# Mutating a nanobody against a Finegoldia hemerythrin-like domain-containing protein

Target sequence: MDSILVLEKEHENISKIIDLMKEKSIEFINSKNINVEFVKSLIFILKEYADKFHHRKEEEILFKKMQEDLGRIGQVMILNGMLVEHEIARGLIFDLGQSIKAYENDKSDENFVEVIGNLMGYRRHLQKHIEKENTVIYPYGKKNLSKERLKEVEDETIKFLEENKELHDDLMKKIEELFNM

Starting nanobody, numbered sequentially along the chain: EVQLVESGGGLVQPGGSLRLSCAASGFMVGIFSMSWVRQAPGKGLEWIGRISIKGTTSYNPSLKSLVTISRDNSKNTLYLQMNSLRAEDTATYYCARYSSYFDDEEEDGVDDLDYWGQGTTVTVSS

Computed backbone of the complex, before any changes:
Amino acid sequence: MDSILVLEKEHENISKIIDLMKEKSIEFINSKNINVEFVKSLIFILKEYADKFHHRKEEEILFKKMQEDLGRIGQVMILNGMLVEHEIARGLIFDLGQSIKAYENDKSDENFVEVIGNLMGYRRHLQKHIEKENTVIYPYGKKNLSKERLKEVEDETIKFLEENKELHDDLMKKIEELFNM
Amino acid sequence: EVQLVESGGGLVQPGGSLRLSCAASGFMVGIFSMSWVRQAPGKGLEWIGRISIKGTTSYNPSLKSLVTISRDNSKNTLYLQMNSLRAEDTATYYCARYSSYFDDEEEDGVDDLDYWGQGTTVTVSS
């Protein structure tokens, strides 16, 4: 199993979700109404799939090895780069949650705009984040980690996927349902 | 539009079993805690139990041995299995959704239910 290909496939799924956020934002603007249930479903999926499932795997497996083995450059890439960007993403999910609650309670133009802004802000942040991981971070780790450490990444990834199979299968179904909303 | 539609009620003999269904539309049943509640004729609401987002169930202690709540996310449907039915189980049975949609706190009871079905009537009589 190639763990980096697994992570890149997850990035493809996340990229589709954030593209959907743009499509739905246009729809909401045109109808002058936000589908609150769509946004609630989206937030759940972003928290459970993008953050807990995907980022946990990165942080606990690949990024941990890079942090430990690749010296100053590895530490800067992970501690000062990718982990910070993960925290920013968590904050944007929180902000989206707050704005949809406010909109649900008061469907004013101000609250409408805050929801749209948070959707587009999360999308922009994740697009840039994914590009950095795919084109810089993952290739650097693959090239510079020893074969033994890459094998540990592979073995730990397999274990993670086995332990979280039911969660993953449920999340894939929820993602499919989101696209039908 | 969020909708909950119960079905499966009817006449059943004492000692019998019945499974009620609650078809949900307009939202994903798997991202909310869900509840069954009943109301016997002339009585108040009685909480039966709930199923959390993670599938953990909690039941009214007086009914715990008689009922089982389950959910099928692929069909967007909630179920209530009832066994060993008694005349006192005659009631209108409602499914309902808790307003919280994250893993904040476990919700029990009839408070904070934001959407209700119209109910399905179960009559236990010989």
């Amino acid at each position: 199993m190639d763990s980096i290909l697994v992570l890149e496939k997850e990035h493809e799924n996340i990229s589709k979700i954030i593209d959907l956020m743009k499509e739905k934002s246009i729809e909401f603007i045109n109808s002058k109404n936000i589908n609150v249930e769509f946004v609630k479903s989206l937030i759940f999926i972003l928290k459970e799939y993008a953050d807990k499932f995907h980022h946990r795997k990165e942080e606990e497996i690949l990024f941990k090895k890079m942090q430990e083995d690749l010296g100053r450059i590895g530490q800067v890439m992970i501690l000062n780069g990718m982990l910070v960007e993960h925290e920013i993403a968590r904050g944007l999910i929180f902000d989206l949650g707050q704005s949809i609650k406010a909109y649900e309670n008061d469907k004013s133009d101000e609250n409408f705009v805050e929801v749209i802004g948070n959707l587009m802000g999360y999308r922009r942040h994740l697009q840039k984040h994914i590009e950095k991981e795919n084109t810089v971070i993952y290739p650097y780790g693959k090239k510079n980690l020893s074969k033994e450490r890459l094998k540990e990444v592979e073995d730990e990834t397999i274990k993670f996927l086995e332990e979280n199979k039911e969660l993953h299968d449920d999340l894939m179904k929820k993602i499919e349902e989101l696209f039908n909303m | 539009e969020v909708q909950l539609v119960e079905s499966g009620g009817g006449l059943v003999q004492p000692g019998g079993s019945l499974r009620l269904s609650c078809a949900a539309s307009g939202f994903m049943v798997g991202i909310f805690s869900m509840s069954w509640v009943r109301q016997a004729p002339g009585k108040g609401l009685e909480w039966i139990g709930r199923i959390s987002i993670k599938g953990t169930t909690s039941y009214n202690p007086s009914l715990k041995s008689l009922v089982t709540i389950s959910r099928d996310n692929s069909k967007n449907t909630l179920y209530l299995q009832m066994n060993s039915l008694r005349a006192e189980d005659t009631a209108t049975y409602y499914c309902a959704r808790y307003s919280s949609y994250f893993d904040d706190e476990e919700e029990d009871g009839v408070d904070d239910l934001d959407y209700w079905g119209q109910g399905t009537t179960v009559t236990v009589s010989s």

Every structure and effect described here comes from computational prediction, not measurement.

## G30Q

Q: What is the expected binding outcome of G30Q in CDR1?

A: Probably diminished binding. G30 only grazes target K174, and with glutamine the nanobody cannot be placed confidently. The loop may need glycine's small size or backbone freedom. The starting design remains the current lead.

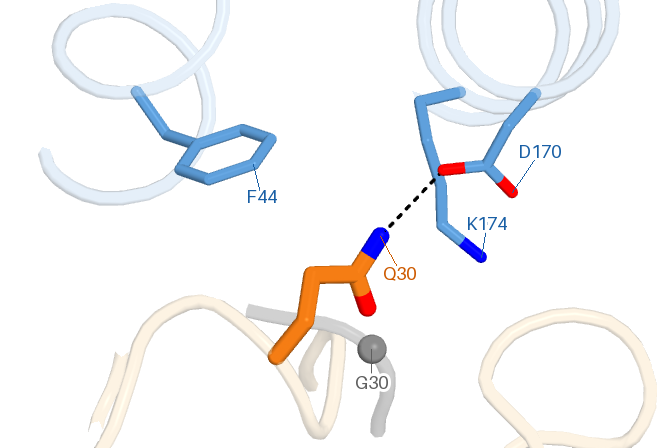
G30Q with target F44, D170 and K174, showing the old residue in gray, the new in orange and the target's in blue. Here and below, any dashes link polar atoms that lie close in one sampled model; a bond that most other predictions lack is treated as absent in the text.

## Y101W

Q: After Y101W in CDR3, does predicted binding go down?

A: No, it goes up. Tyrosine rests against target K40, while tryptophan also reaches target I43, I100 and K101. Its larger ring probably covers more of this patch of isoleucines and lysine carbon chains. This candidate becomes the current lead.

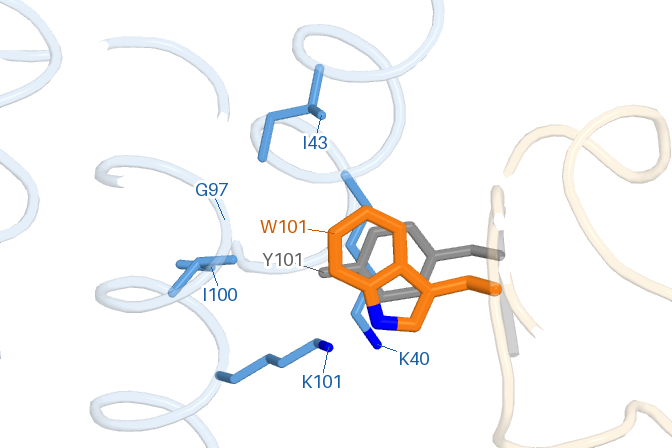
Y101W with target K40, I43, I100 and K101.

## V29F, F102Y and D112G

Q: Assume V29F enters CDR1, and F102Y and D112G enter CDR3. Is binding predicted to drop?

A: No, it is predicted to rise. Y102 keeps phenylalanine's packing against target F44 and K47, and adds packing and a hydrogen bond with target E48. F29 brushes target E177, whereas valine had no lasting contact. Position 112 has none before or after. The gain cannot be assigned to one mutation, and all three join the current lead.

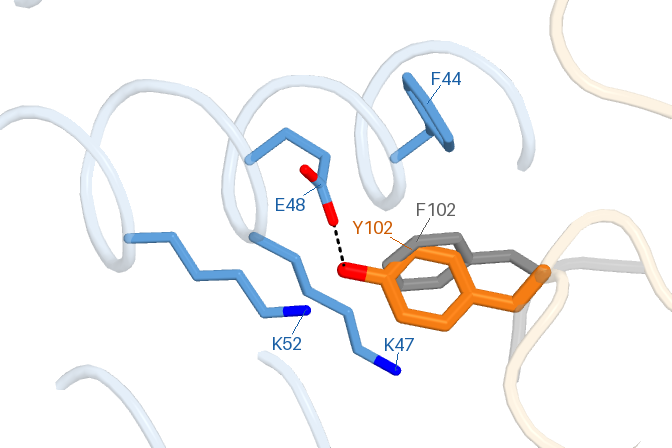
F102Y with target F44, K47, E48 and K52.

## T56R

Q: Is predicted binding worse or better with T56R in CDR2?

A: Neither; it is about the same. Neither side chain engages the target steadily, so the added charge presumably has little to act on. The current lead keeps T56.

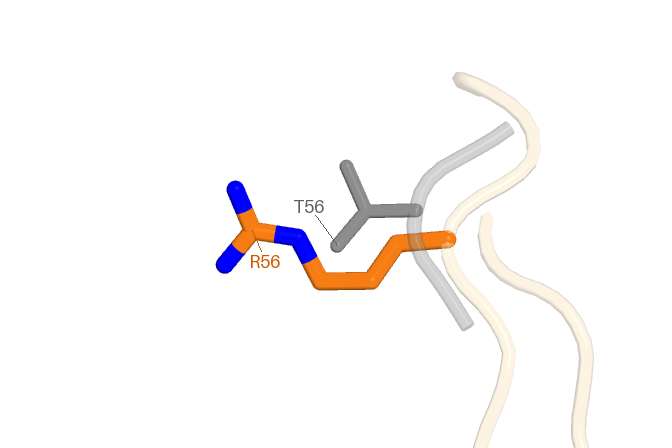
T56R, with no target residue near enough to draw.

## F32K

Q: True or false: F32K in CDR1 would cost some predicted binding.

A: True, and the loss is large. F32 lightly touches target E37 and K40, and lysine puts a positive charge beside that K40. Losing the neutral ring probably hurts, and repulsion may add to the cost. F32 stays.

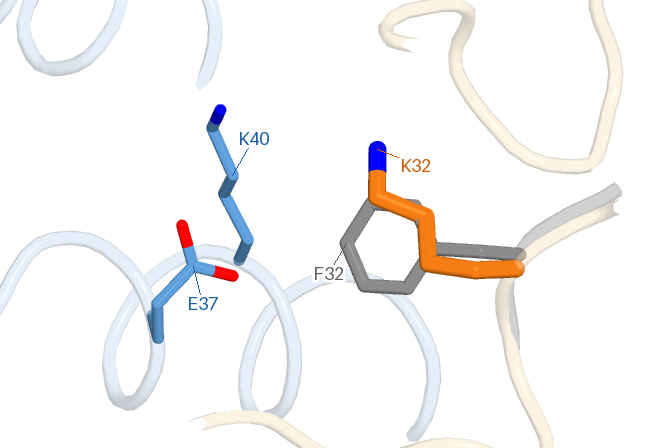
F32K with target E37 and K40.

## R97N

Q: Would R97N in CDR3 be worth keeping?

A: No, predicted binding declines sharply. R97 forms a salt bridge with target E37, despite lying near the positive target K40. With asparagine, no reliable binding arrangement emerges, plausibly because a short, neutral side chain cannot replace that bridge. R97 stays.

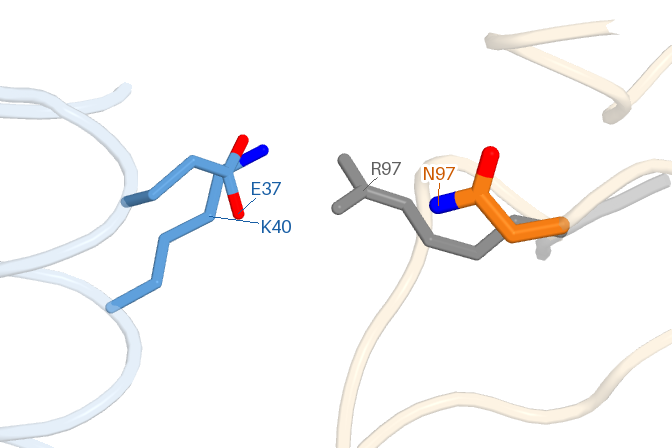
R97N with target E37 and K40.

## F29E, F32Y and R97D

Q: What is the expected outcome of F29E and F32Y in CDR1 with R97D in CDR3?

A: Probably much weaker binding. The candidate's placement is uncertain, so only the old contacts offer clues. D97 would put an acid where arginine paired with target E37, and E29 another near target E177. Y32 adds a hydroxyl near target E37 and K40. These effects cannot be separated, and none of the mutations is kept.

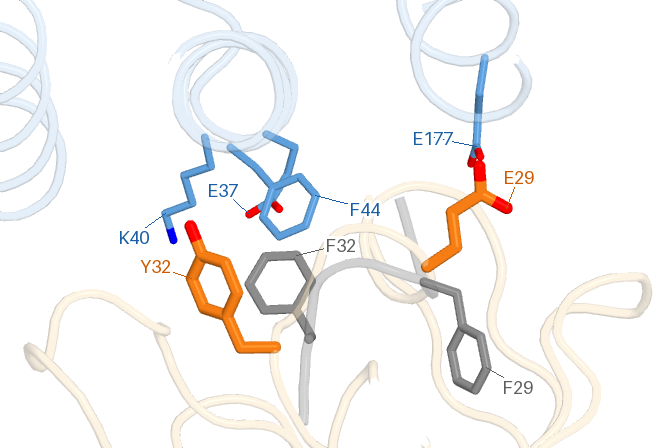
F32Y and F29E laid onto the earlier design's pose, with target E37, K40, F44 and E177.

## I31L

Q: After I31L in CDR1, does predicted binding go down?

A: Yes. I31 nestles against target S41, F44 and K174. Leucine keeps the last two but loses S41, and the nanobody's I53 in CDR2 loses its contact with target F44. The isomers are similarly hydrophobic, so shape probably matters. I31 stays.

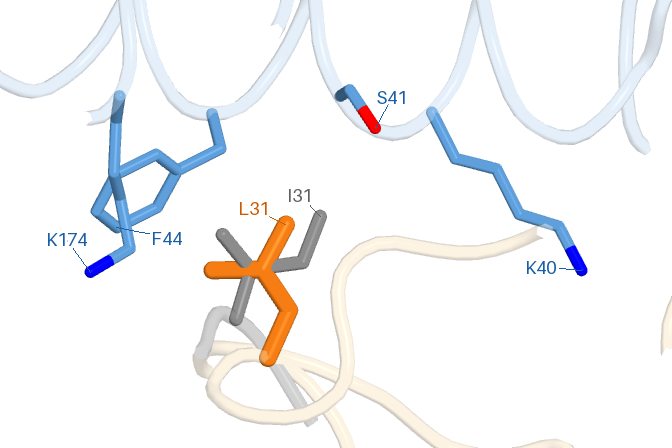
I31L with target K40, S41, F44 and K174.

## Y102G

Q: Assume Y102G is introduced in CDR3. Is binding predicted to drop?

A: No, it is predicted to rise. Glycine gives up tyrosine's packing against target F44, K47 and E48 and its hydrogen bond to E48, leaving only a light touch on F44. However, the nanobody's D103 gains a salt bridge with target K52, while also nearing the like-charged target E48. Glycine may let the loop settle more favorably. This candidate becomes the current lead.

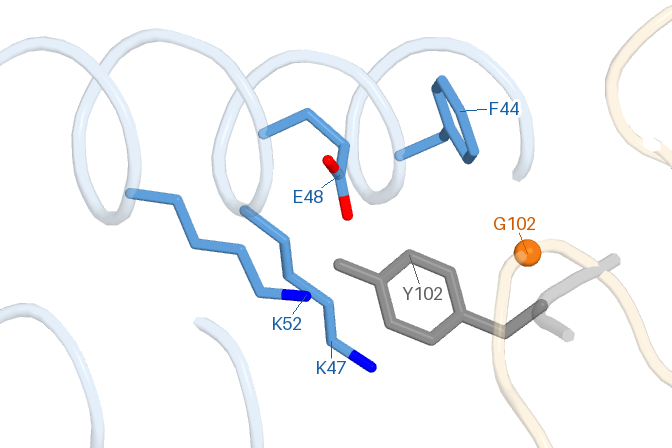
Y102G with target F44, K47, E48 and K52.

## R97K

Q: Is predicted binding worse or better with R97K in CDR3?

A: Neither; it barely changes. Lysine preserves the salt bridge to target E37 and still lies near target K40, suggesting that positive charge is the main requirement.

Nearby changes may offset each other. The nanobody's S99 gains hydrogen bonds to target K40, while W101 loses its bond to that residue's backbone and picks up target G97. The nanobody's D103 loses both its bridge to target K52 and its closeness to target E48. The current lead keeps R97.

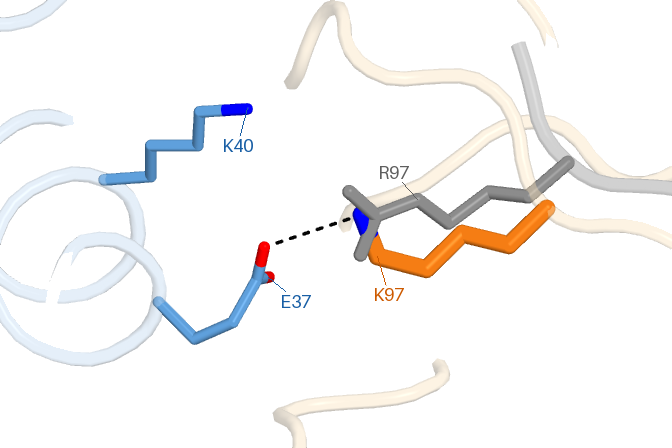
R97K with target E37 and K40.

## I31L with G102 in place

Q: True or false: with G102 now present, I31L would cost some predicted binding.

A: True, and this time a great deal. Leucine retains target S41, F44 and K174, but the nanobody's I53 again loses target F44. That loss is common to both leucine candidates, suggesting that I31 helps position CDR2. The contacts do not explain the larger penalty here. I31 stays.

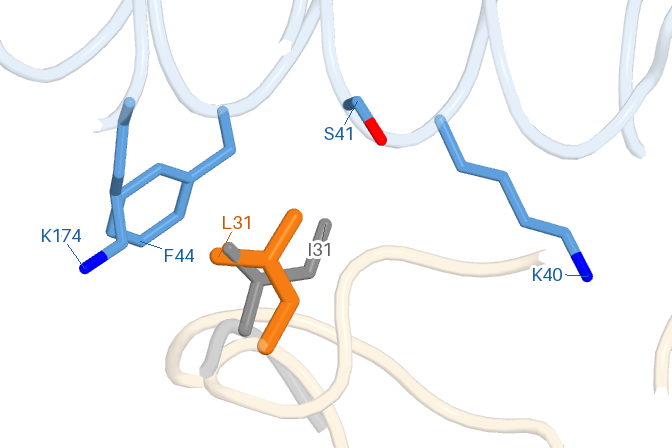
I31L with target K40, S41, F44 and K174.

## G26N, M28T and W101Q

Q: Would G26N and M28T in CDR1, with W101Q in CDR3, be worth keeping?

A: No, predicted binding falls steeply. M28 lies against target S41, K174, E177 and L178, whereas threonine offers only a hydrogen bond to S41. Q101 still touches target K40, but lacks tryptophan's hydrogen bond to its backbone and packing with target I43 and K101. Position 26 skims target E37 either way, and the bridge to target K52 passes from the nanobody's D103 to D104.

Lost nonpolar packing is a likely cause, though each mutation's share is unknown. None is kept.

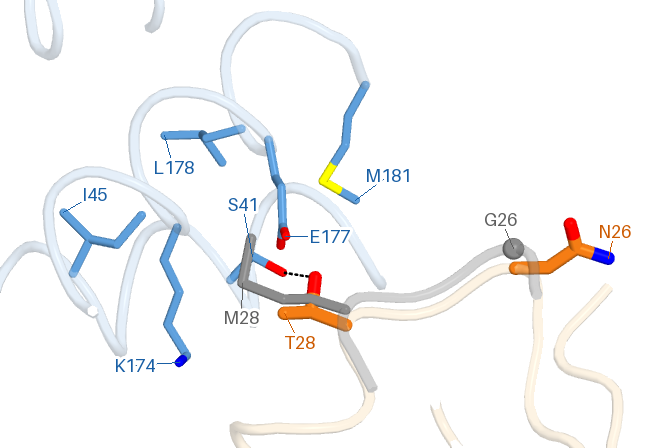
M28T and G26N with target S41, K174, E177 and L178.

## F27M, R97Y and D104K

Q: What is the expected outcome of F27M in CDR1 with R97Y and D104K in CDR3?

A: Probably greatly diminished binding. No dependable complex is predicted. R97Y removes the charge paired with target E37, F27M removes a ring resting on that same residue, and D104K puts a positive charge where aspartate grazed target K101. Any could contribute, and the current lead stands.

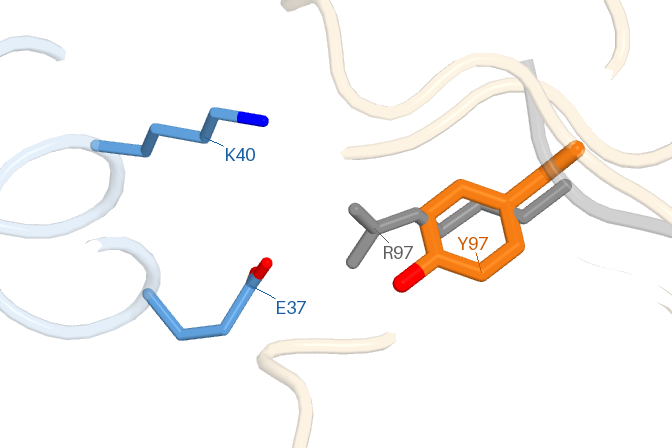
R97Y laid onto the earlier design's pose, with target E37 and K40.

## F32E

Q: After F32E in CDR1, does predicted binding go down?

A: Yes, a long way. In the current lead, F32 leans on target K40. Glutamate keeps that contact and adds a salt bridge, but also approaches the negative target E37. The nanobody's W101 loses its hydrogen bond to target K40, and its D103 loses the bridge to target K52.

Both charges fare badly at position 32, perhaps because target E37 and K40 present a like charge to either. F32 stays.

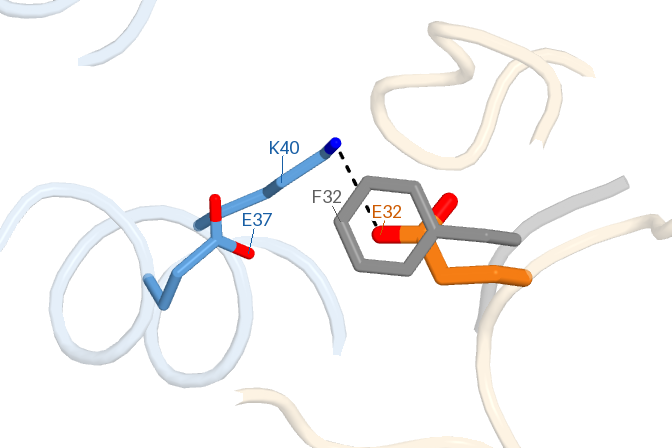
F32E with target E37 and K40.

## I31Q

Q: Assume I31Q is introduced in CDR1. Is binding predicted to drop?

A: Yes, it is predicted to drop sharply, and the nanobody's placement becomes uncertain. A polar amide is probably a poor substitute for isoleucine against target F44 and the carbon chain of target K174. The mutation is discarded.

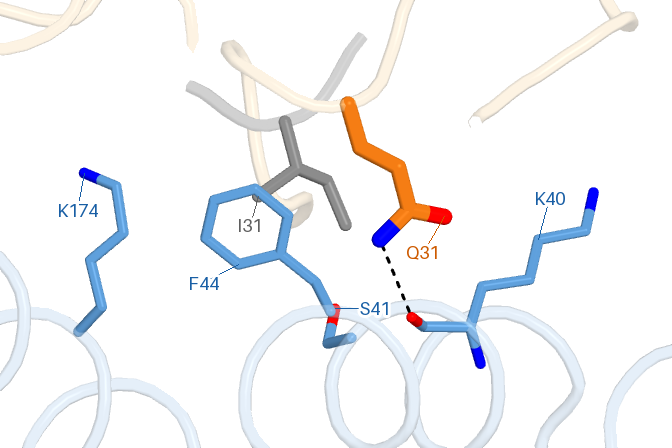
I31Q with target K40, S41, F44 and K174.

## I31Y

Q: Is predicted binding worse or better with I31Y?

A: Much worse. There is no trustworthy arrangement from which to read new contacts. Although tyrosine could in principle stack with target F44, it may be too bulky for the space isoleucine fills beside target S41 and K174. I31 stays.

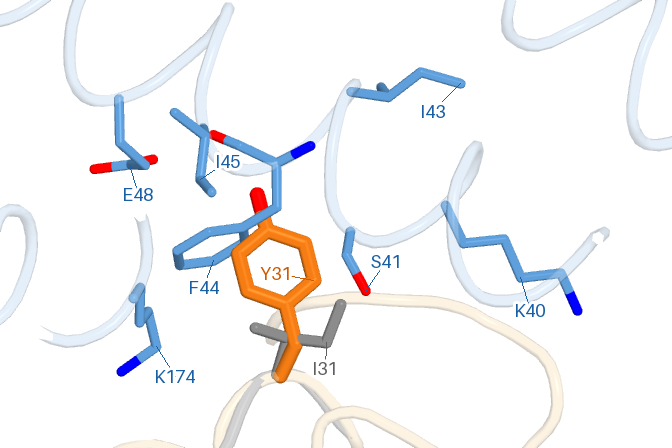
I31Y laid onto the earlier design's pose, with target S41, F44, I45 and K174.

## M28F, W101Y and D108S

Q: True or false: M28F in CDR1, with W101Y and D108S in CDR3, would cost some predicted binding.

A: True; much is lost. F28 keeps methionine's partners and adds target M181. Y101 still meets target K40 and I43, but loses target K101 and the hydrogen bond to the K40 backbone. Position 108 makes no lasting contact either way.

Tryptophan's earlier advantage makes W101Y a likely contributor, but a rigid ring at 28 may also fit poorly. None is kept.

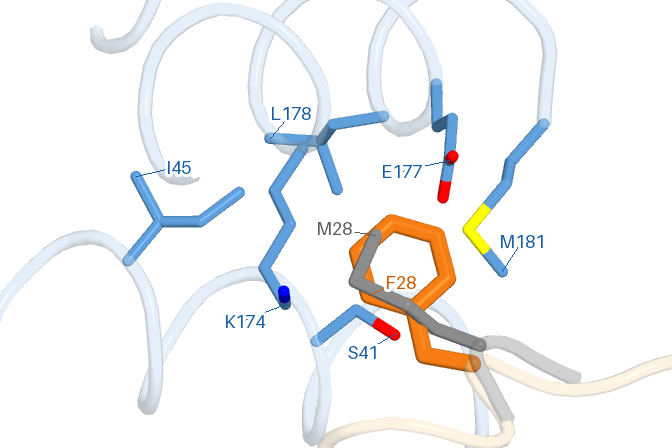
M28F with target S41, K174, E177, L178 and M181.

## I31W, R97K and Y115R

Q: Would I31W in CDR1, with R97K and Y115R in CDR3, be worth keeping?

A: No, predicted binding declines heavily, and the complex cannot be modelled with confidence. R97K alone changes little, so suspicion falls on bulky W31 crowding target S41, F44 and K174. Y115R, which replaces a ring just touching target E37, may also matter. The current lead stands.

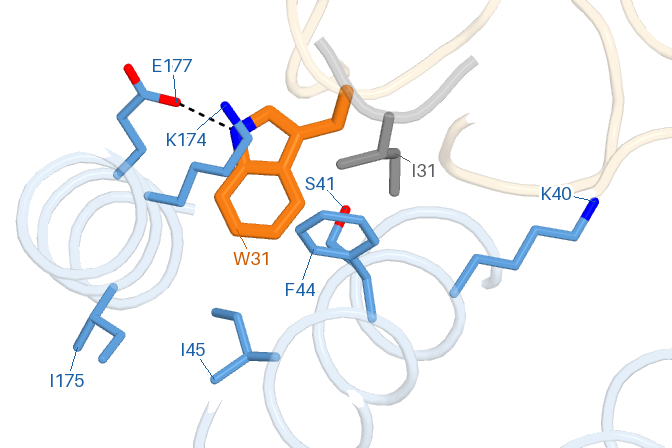
I31W with target S41, F44, I45 and K174.

## What this target wants from a binder

The best design is the Y102G candidate. Relative to the start it carries V29F, Y101W, F102G and D112G, and it has far better predicted binding and a confidently modelled interface.

Final sequence: EVQLVESGGGLVQPGGSLRLSCAASGFMFGIFSMSWVRQAPGKGLEWIGRISIKGTTSYNPSLKSLVTISRDNSKNTLYLQMNSLRAEDTATYYCARYSSWGDDEEEDGVDGLDYWGQGTTVTVSS

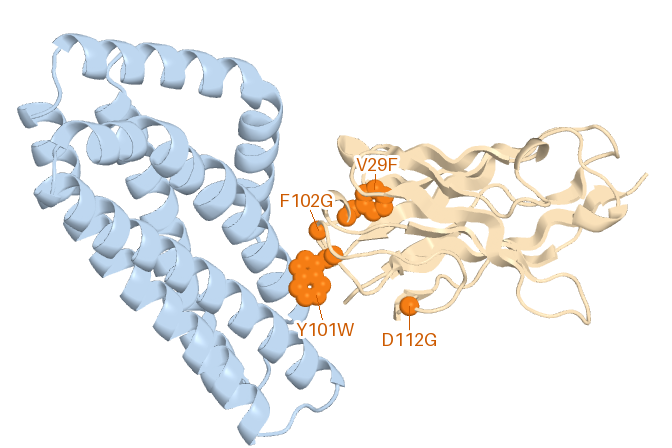
The final complex, with the target pale blue, the nanobody pale orange and side chains that differ from the start as orange spheres.

In CDR3, the predictions favor a positive residue at 97, arginine or lysine, to pair with target E37, which the nanobody's F27 and framework V2 also cover. They favor tryptophan at 101, spread over target K40, I43 and K101. Glycine outperforms tyrosine at 102, possibly by freeing the loop.

In CDR1, they favor isoleucine at 31, sharing target F44 with the nanobody's I53, along with glycine at 30 and phenylalanine at 32. M28 supplies packing against target S41, K174, E177 and L178, although it is never varied alone.

The predictions argue against removing the positive charge at 97, placing either charge at 32, shrinking 101, or making 31 polar, bulky or even differently branched. An added salt bridge or contact is no guarantee of better predicted binding, especially when neighboring interactions are lost.